Biochemist: The site on this TonB C-terminal domain-containing protein from Pseudomonadota sets hydrophobic strand residues among charges of both signs. How does a minibinder cover the greasy part while accommodating its polar neighbours?

The target sequence is: MSMIRTLLFCLALAGTGAPALAAGRPGEKPVETLTRHGKWLVDYSRDACNLAAQMGEGKTSVIVRFTRYEPGDVFDLSVYGDRFRTDGVKVEGTADFGIAEKPVAIDGLSGDAGKLRAMFFSGVRLDGWERKGKGDLVPRITPEQEARATGMTLAIRGKRPVRLEFGSLGKPLAEMRKCMDALVTSWGYDAAQQAAGLRPVSAITSPGGWLSSNDYPPGALSGGHNGLVQIRLDVDPEGKVAGCFVLARTSPDDFADITCRAVARRARLQPALDAQGKPMRSFWVVKVHWLAG

The starting binder, 85 residues long, is: MKEDEKKFFEKIIIIFYMEKAGIDEDKLEKYLDDNLDELVTKYIDAEDLEEANKILNEFMKDANDYLIKNFGLDPDYIKKFVVVA

Predicted complex (target, then binder):
Amino acid sequence: MSMIRTLLFCLALAGTGAPALAAGRPGEKPVETLTRHGKWLVDYSRDACNLAAQMGEGKTSVIVRFTRYEPGDVFDLSVYGDRFRTDGVKVEGTADFGIAEKPVAIDGLSGDAGKLRAMFFSGVRLDGWERKGKGDLVPRITPEQEARATGMTLAIRGKRPVRLEFGSLGKPLAEMRKCMDALVTSWGYDAAQQAAGLRPVSAITSPGGWLSSNDYPPGALSGGHNGLVQIRLDVDPEGKVAGCFVLARTSPDDFADITCRAVARRARLQPALDAQGKPMRSFWVVKVHWLAG
Amino acid sequence: MKEDEKKFFEKIIIIFYMEKAGIDEDKLEKYLDDNLDELVTKYIDAEDLEEANKILNEFMKDANDYLIKNFGLDPDYIKKFVVVA
């Protein structure tokens, strides 16, 4: 009788080694979890579509933001909160949306949005797909895959990982697609025609080569100022730049005007092809980095 | 709950507008502090998403008009929000 109770006692103690201890995989810090507070907002901006929500409450809360400047499956990912304070400018880490076989590598910049500490990551996909060969087809992220993305584990080098539980992205990303259609339409395009095209606009020469050291604003160069400018080009059926529009820029704004002038003058582009393989008017979205030194 | 929702809208509106040049954050914060209580009260009490969206977007129109008048925000820059379930 007492030996059986002792064995049950030991089995109960062995049961205490359940998920909390098993969650201690080698080399991992404990993951802090924040759950979405409230609902997602989709921002129909003139220049972009944004999807944002708050994770957690109070002083430790985080805002997560997904931004698209053009149709497709690529986002800029931004996170805001005191926990994202860092001494360095460059940040590295992973984002795990539960879609890819392994956490998606992300690289970004630390900064501020007003008084909020922030980190900004460009070119993020839920599936972590990266081009390996020049001719690789870009896989589509399906609505089913989006629906399975219910959170993101964000692991920044040198910081404690955080799990953001935000519920299924199915409906939020469907709304983002509606916003993108509205945005493309507002630019003067037929969104369905653009989506059905056989080939988007592409660069013939490296975009970095379209900028010269002589274009660097002298005050910004001598001051060591870097800049980032997000632009959209309107491209005609002959591949010529028909317009250049600044969608986003860093402050102070030393670079926006020269970016559009330089790119409009020097861009070498293949035009987009419609569904029948004929050249069509289309757009090309590119982020230009200005680096002093 | 009401305070948490006010803080959320304050942060998100600042995030979106501080991307534009020429906006004074302290004045924007003051405007939001003076005007968000009424928004949040109506938003929390909304019967459904359609009403919540209407209330939010009426506020955003007023906020946009304030920024155009006081900070020279581009009149073509318009925010429209859609709350997603």
């Amino acid at each position: 009788m007492s030996m059986i109770r002792t064995l049950l006692f030991c089995l109960a103690l062995a049961g205490t080694g359940a998920p909390a201890l098993a969650a201690g995989r080698p080399g991992e810090k404990p993951v802090e979890t924040l759950t979405r507070h409230g609902k997602w907002l989709v921002d129909y901006s003139r220049d972009a579509c944004n999807l944002a929500a708050q994770m957690g409450e109070g002083k430790t809360s985080v805002i997560v933001r997904f931004t698209r400047y053009e149709p497709g499956d690529v986002f800029d990912l931004s996170v805001y909160g005191d926990r994202f304070r860092t001494d360095g400018v460059k940040v590295e880490g992973t984002a795990d949306f539960g879609i890819a076989e392994k956490p998606v590598a992300i690289d970004g910049l630390s900064g501020d949005a007003g008084k909020l500490r922030a980190m900004f990551f460009s070119g993020v996909r839920l599936d972590g797909w990266e081009r390996k060969g020049k001719g690789d087809l870009v896989p589509r992220i399906t609505p089913e895959q989006e629906a399975r993305a219910t959170g993101m584990t964000l692991a920044i080098r040198g910081k404690r990982p955080v799990r953001l539980e935000f519920g299924s992205l199915g409906k939020p990303l469907a709304e983002m697609r509606k916003c993108m259609d509205a945005l493309v339409t507002s630019w003067g395009y037929d969104a369905a025609q653009q989506a059905a095209g056989l080939r988007p606009v592409s660069a013939i020469t490296s975009p970095g080569g379209w900028l010269s050291s002589n274009d660097y604003p002298p005050g910004a160069l001598s001051g060591g100022h870097n800049g980032l400018v997000q632009i959209r080009l309107d491209v005609d059926p002959e591949g010529k730049v028909a317009g250049c529009f600044v969608l986003a820029r860093t402050s102070p704004d030393d670079f926006a005007d020269i970016t559009c002038r330089a790119v409009a003058r020097r861009a070498r582009l293949q035009p987009a092809l419609d569904a029948q393989g004929k050249p069509m008017r289309s757009f090309w979205v590119v982020k230009v980095h200005w680096l002093a030194g | 709950m009401k305070e948490d929702e006010k803080k959320f809208f304050e942060k998100i509106i600042i995030i979106f507008y501080m991307e534009k040049a020429g906006i004074d954050e302290d004045k924007l914060e003051k405007y939001l502090d003076d005007n968000l209580d009424e928004l949040v009260t109506k938003y929390i009490d909304a019967e459904d998403l359609e009403e919540a969206n209407k209330i939010l977007n009426e506020f955003m129109k007023d906020a946009n008009d304030y920024l155009i008048k006081n900070f020279g925000l581009d009149p073509d820059y318009i925010k429209k929000f859609v709350v997603v379930a």

Structural biologist: All structures and effects on binding here are computed rather than measured, so they may be mistaken. The binder's first helix lays Phe8, Ile12, Ile15 and Phe16 across the target's sheet, and its second helix meets target Lys115. Its C-terminal strand pairs with the target backbone from Trp40 to Tyr44.

Biochemist: What happens in the opening round, with E5D+L49N?

Structural biologist: Predicted affinity increases, and this design becomes the incumbent. In the binder's first helix, Glu5 only grazes target His37, whereas the shorter Asp5 hydrogen-bonds to it. In the third helix, Leu49 rests against target Lys39, and Asn49 replaces that packing with a hydrogen bond, a natural role for an amide beside lysine. Binder Asp4 also gains hydrogen bonds to target Gln54 and the Gly58 backbone. Better polar pairing probably helps, but neither swap can be credited alone.

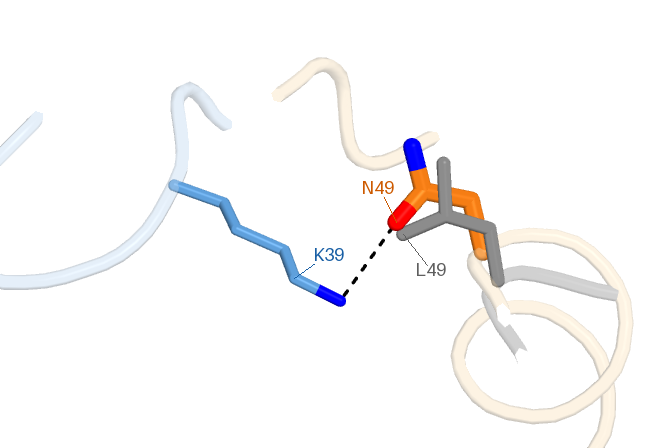
L49N is shown beside target Lys39, with the old side chain gray, the new one orange and the target blue. These views use one predicted model apiece and draw its polar contacts as dashes; the text goes by what most predictions agree on, which may be fewer bonds.

Biochemist: Starting from that design, what does E19I do?

Structural biologist: The predicted effect is negative. Glu19, in the binder's first helix, forms a salt bridge with target Arg65 and lies against Arg5. Isoleucine gives up both and merely brushes target Tyr80 and Ala113, apparently too little compensation. The incumbent stays.

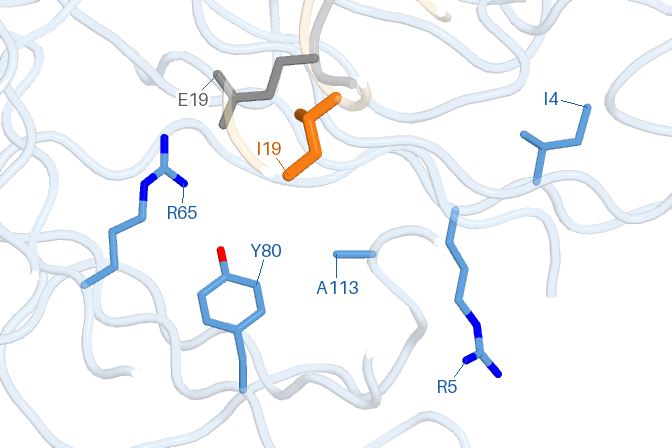
E19I is shown with target Arg5, Arg65, Tyr80 and Ala113.

Biochemist: And an aromatic ring there, E19Y?

Structural biologist: Predicted affinity is about unchanged, so Glu19 remains. Tyrosine also loses the salt bridge, making only glancing contact with target Ala113 and Arg249. The bridge therefore seems dispensable, and its loss cannot fully account for the isoleucine result. The contacts don't explain why tyrosine fares better.

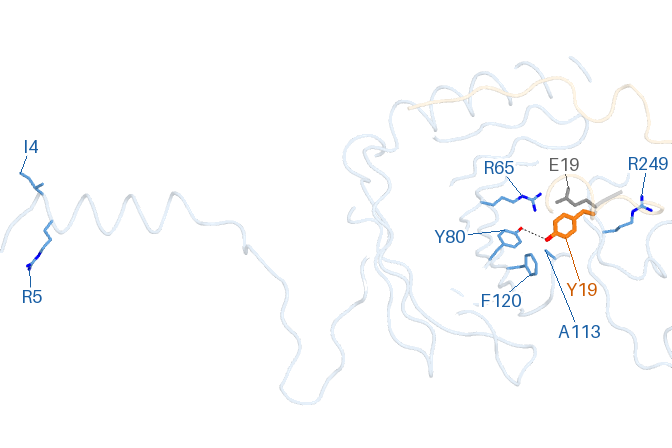
E19Y is shown among target residues including Arg65, Ala113 and Arg249.

Biochemist: How about E29D+L56F?

Structural biologist: Predicted affinity decreases, and both swaps are dropped. In the binder's second helix, Asp29 keeps the salt bridge to target Lys115 but loses the longer glutamate's packing. In the third helix, Phe56 presses on target Leu41, which leucine hardly reaches. Elsewhere, binder Asp4 loses its contacts with target His37 and Gln54, and binder Phe16 leaves target Arg65. These losses may outweigh the added packing, though either swap could be responsible.

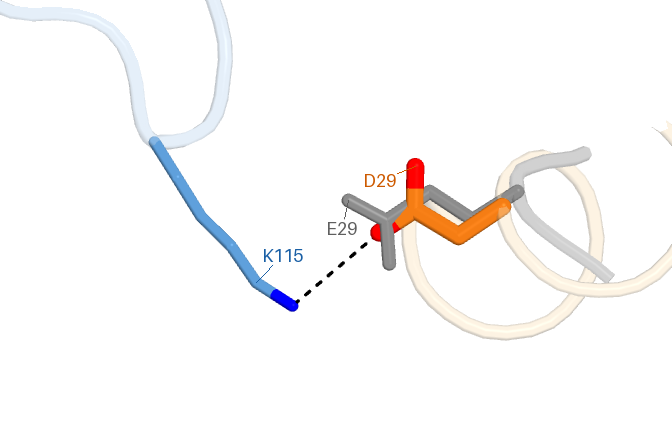
E29D is shown beside target Lys115.

Biochemist: What comes of M18F+A85V?

Structural biologist: The pair has a negative predicted effect and is not kept. Met18, in the binder's first helix, has no steady partner, while Phe18 reaches target Ala113 and Gly114. At the binder's C-terminus, the loosely engaged Ala85 becomes a valine that forms a backbone hydrogen bond with target Trp40 and sits against Lys171, Pro172 and Glu175. Yet binder Asp4 and Phe16 lose the same contacts as in the previous round, so local gains may come at a cost elsewhere.

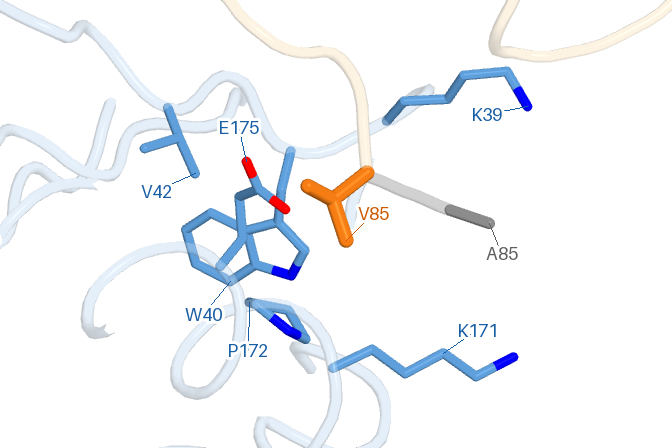
A85V is shown with target Lys39, Trp40, Val42, Lys171, Pro172 and Glu175.

Biochemist: Suppose the pairing is D4E+M18F?

Structural biologist: Then the predicted effect is roughly neutral, and the incumbent stands. Near the start of the binder's first helix, Glu4 reproduces aspartate's contacts with target His37, Gln54, Glu57 and Gly58. Binder Phe18 again meets target Ala113 and Gly114, with no evident benefit. Either acid seems able to serve at position 4, at least in this combination.

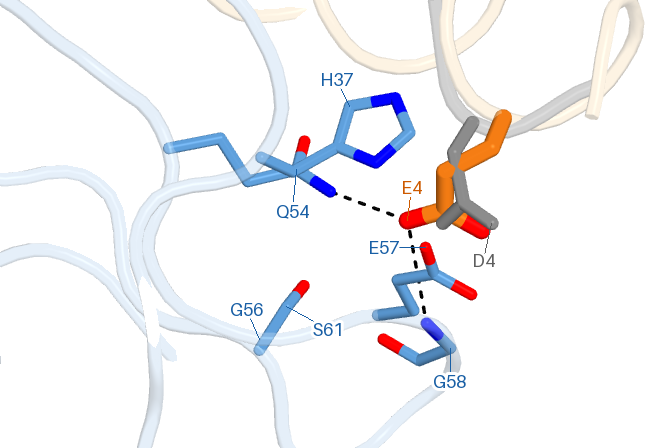
D4E is shown among target residues including His37, Gln54, Glu57 and Gly58.

Biochemist: What if D4K reverses that charge?

Structural biologist: Predicted affinity goes down, so Asp4 stays. The aspartate sits near a like charge, target Glu57, and lysine turns that into a salt bridge. However, lysine loses the packing against target His37 and the hydrogen bonds to Gln54 and the Gly58 backbone. Its ammonium group cannot accept hydrogen bonds as a carboxylate does, and that network appears to matter more than the charge match.

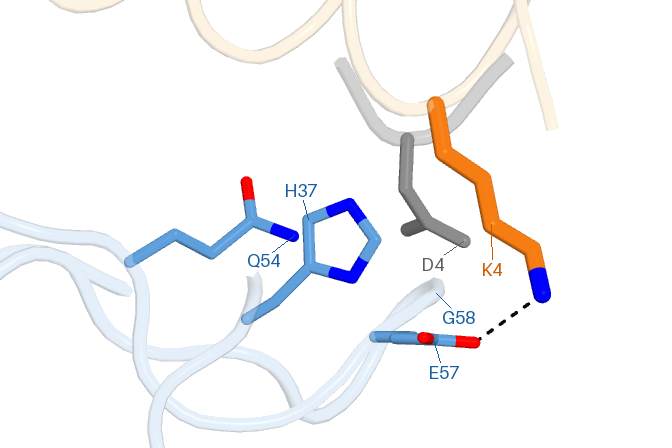
D4K is shown with target His37, Gln54, Glu57 and Gly58.

Biochemist: Where does D76Y lead?

Structural biologist: To little change in predicted affinity, and it is not adopted. Asp76, in the loop before the binder's strand, scarcely meets target Arg46, while tyrosine packs against it. The first helix also shifts its contacts: binder Phe8, Phe9 and Ile12 gain packing, but Phe16 loses target Asp43, Asn50 and Arg65. The gains and losses plausibly cancel.

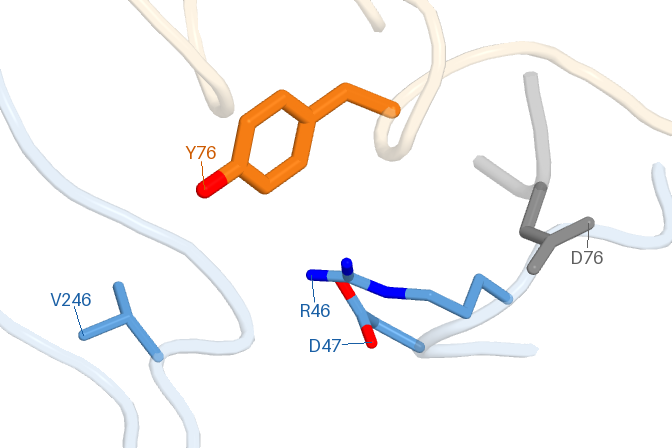
D76Y is shown with target Arg46, Asp47 and Val246, the old binder overlaid on the new pose.

Biochemist: And the round with Y77H+V84M?

Structural biologist: Predicted affinity holds about level, leaving the incumbent in place. In the binder's loop, His77 retains the backbone hydrogen bond to target Arg46 but lacks tyrosine's packing there. On the strand, Met84 bonds to the target's Trp40 backbone and contacts Lys171, Pro172 and Glu175, just as valine does. Main-chain bonds can survive a change of side chain, which may explain the tolerance.

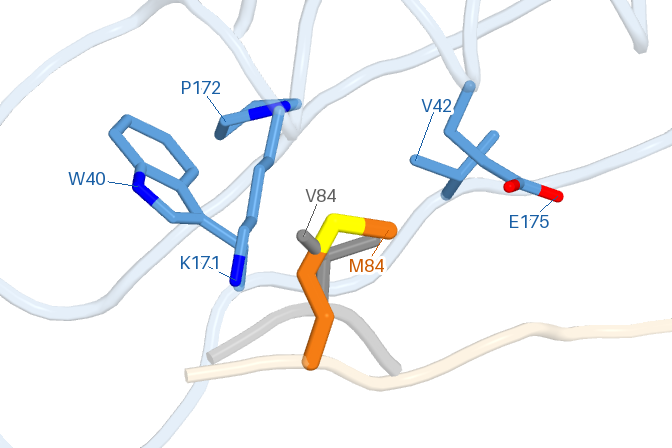
V84M is shown with target Trp40, Val42, Lys171, Pro172 and Glu175.

Biochemist: What does A85D do?

Structural biologist: Its predicted effect is positive, and it joins the incumbent. The binder's terminal alanine only skims target Arg36, Lys39 and Trp40, whereas aspartate forms a salt bridge with Lys39. This swap comes alone, so the gain belongs to it, most likely through giving that lysine a complementary charge.

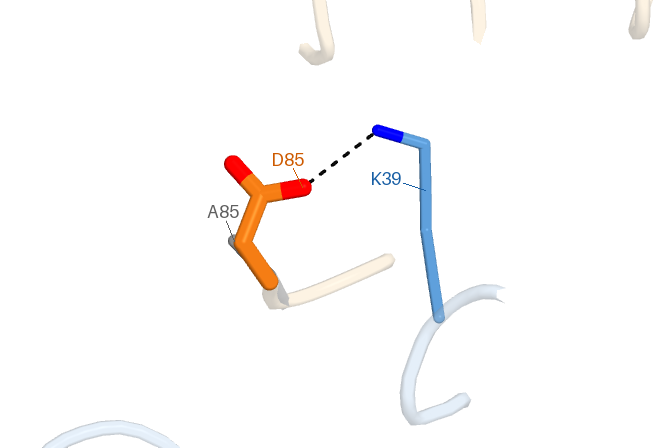
A85D is shown beside target Lys39.

Biochemist: With Asp85 in place, how does Y43L fare?

Structural biologist: Predicted affinity decreases, so the tyrosine is retained. Tyr43, in the binder's second helix, touches target Lys39 only lightly, and leucine has no lasting target contact. Farther away, hydrogen bonds from binder Asp4, Tyr77 and Ile78 to target Gln54, Ser45 and Arg46, respectively, disappear. The ring may help hold the binder's shape or pose, since its direct contact explains little.

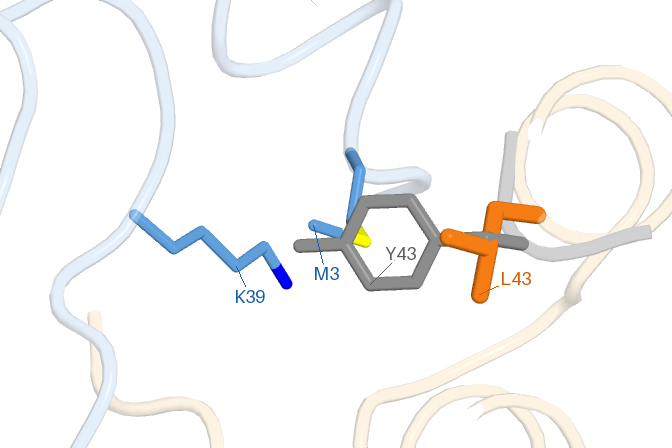
Y43L is shown with target Met3 and Lys39.

Biochemist: What about E19R+E29Y?

Structural biologist: Here the predicted effect is negative, and neither swap carries forward. Binder Arg19 puts a positive charge beside target Arg65, where glutamate makes a salt bridge. Binder Tyr29 hardly reaches target Lys115, giving up both packing and a salt bridge. Poorer charge matching is a reasonable explanation, but this round cannot apportion it between the positions.

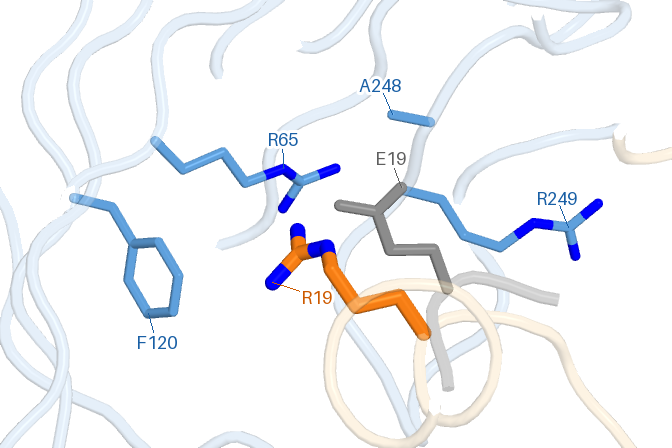
E19R is shown with target Arg65, Phe120, Ala248 and Arg249.

Biochemist: And lengthening an acid, with D76E?

Structural biologist: There is no appreciable predicted effect, and the binder keeps Asp76. Both acids stay at the fringe of target Arg46, so the extra reach appears to add nothing. Binder Lys20 loses its hydrogen bond to the target's Leu247 backbone without an obvious penalty.

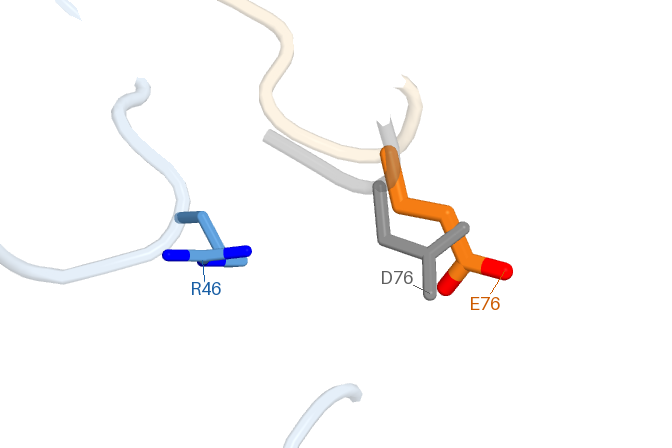
D76E is shown beside target Arg46.

Biochemist: What happens with N49W?

Structural biologist: Predicted affinity decreases sharply, and the swap is discarded. Binder Asn49 hydrogen-bonds to target Lys39, while tryptophan only leans against it. Binder Asp4 also loses its hydrogen bonds to target Gln54 and Gly58, and binder Phe8 parts from target Ile63. The starting design, with Leu49, lacks those hydrogen bonds too. I infer that a small polar group suits this position, and that the bulky indole disturbs how the first helix sits.

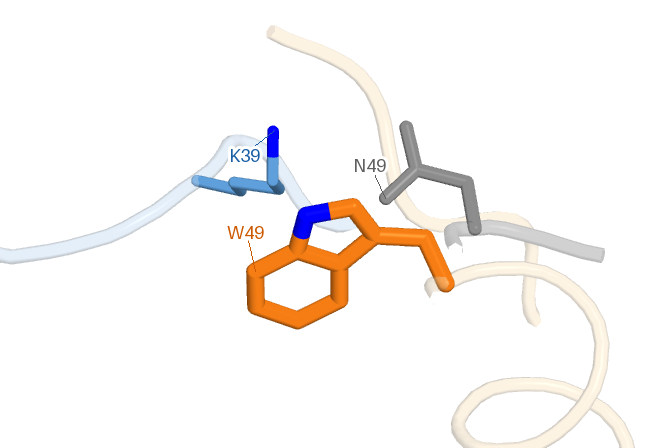
N49W is shown beside target Lys39.

Biochemist: Which design is best overall?

Structural biologist: The one carrying E5D+L49N+A85D, which has higher predicted affinity than the start and a confidently modelled interface.

Its sequence is: MKEDDKKFFEKIIIIFYMEKAGIDEDKLEKYLDDNLDELVTKYIDAEDNEEANKILNEFMKDANDYLIKNFGLDPDYIKKFVVVD

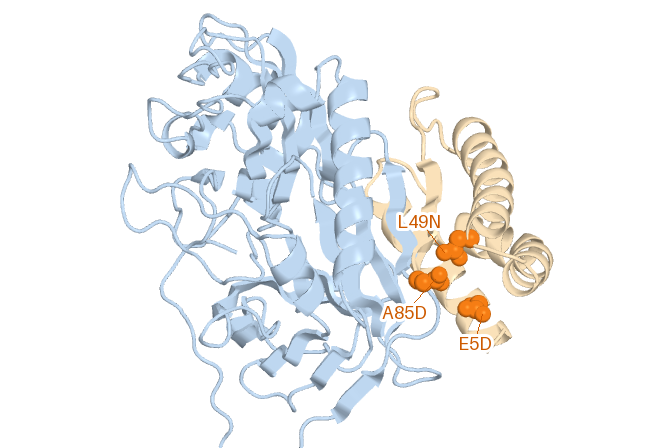
The whole final complex shows the target in pale blue and the binder in pale orange, with side chains changed from the start as orange spheres.

Biochemist: So what does this target want from a binder?

Structural biologist: The predictions favor a hydrophobic centre with well-matched polar edges. Binder Phe8, Ile12, Ile15 and Phe16 cover the sheet, although no swap tests them, while positions 80, 82 and 84 pair through the backbone. Acids at 26 and 29 meet target Lys115, and Glu19 meets target Arg65, though tyrosine does about as well there.

Around target Lys39, the predictions favor a small hydrogen-bond acceptor at binder position 49 and an acid at 85. Near target His37 and Gln54, they favor an acid at binder position 4, with Asp5 alongside in the best design. Binder positions 76, 77 and 84 tolerate the swaps tried. The things to avoid in the binder are tryptophan at 49, lysine at 4, isoleucine at 19, leucine in place of Tyr43, and arginine at 19 combined with tyrosine at 29. Extra packing is also disfavored when it comes at the expense of the hydrogen bonds around position 4.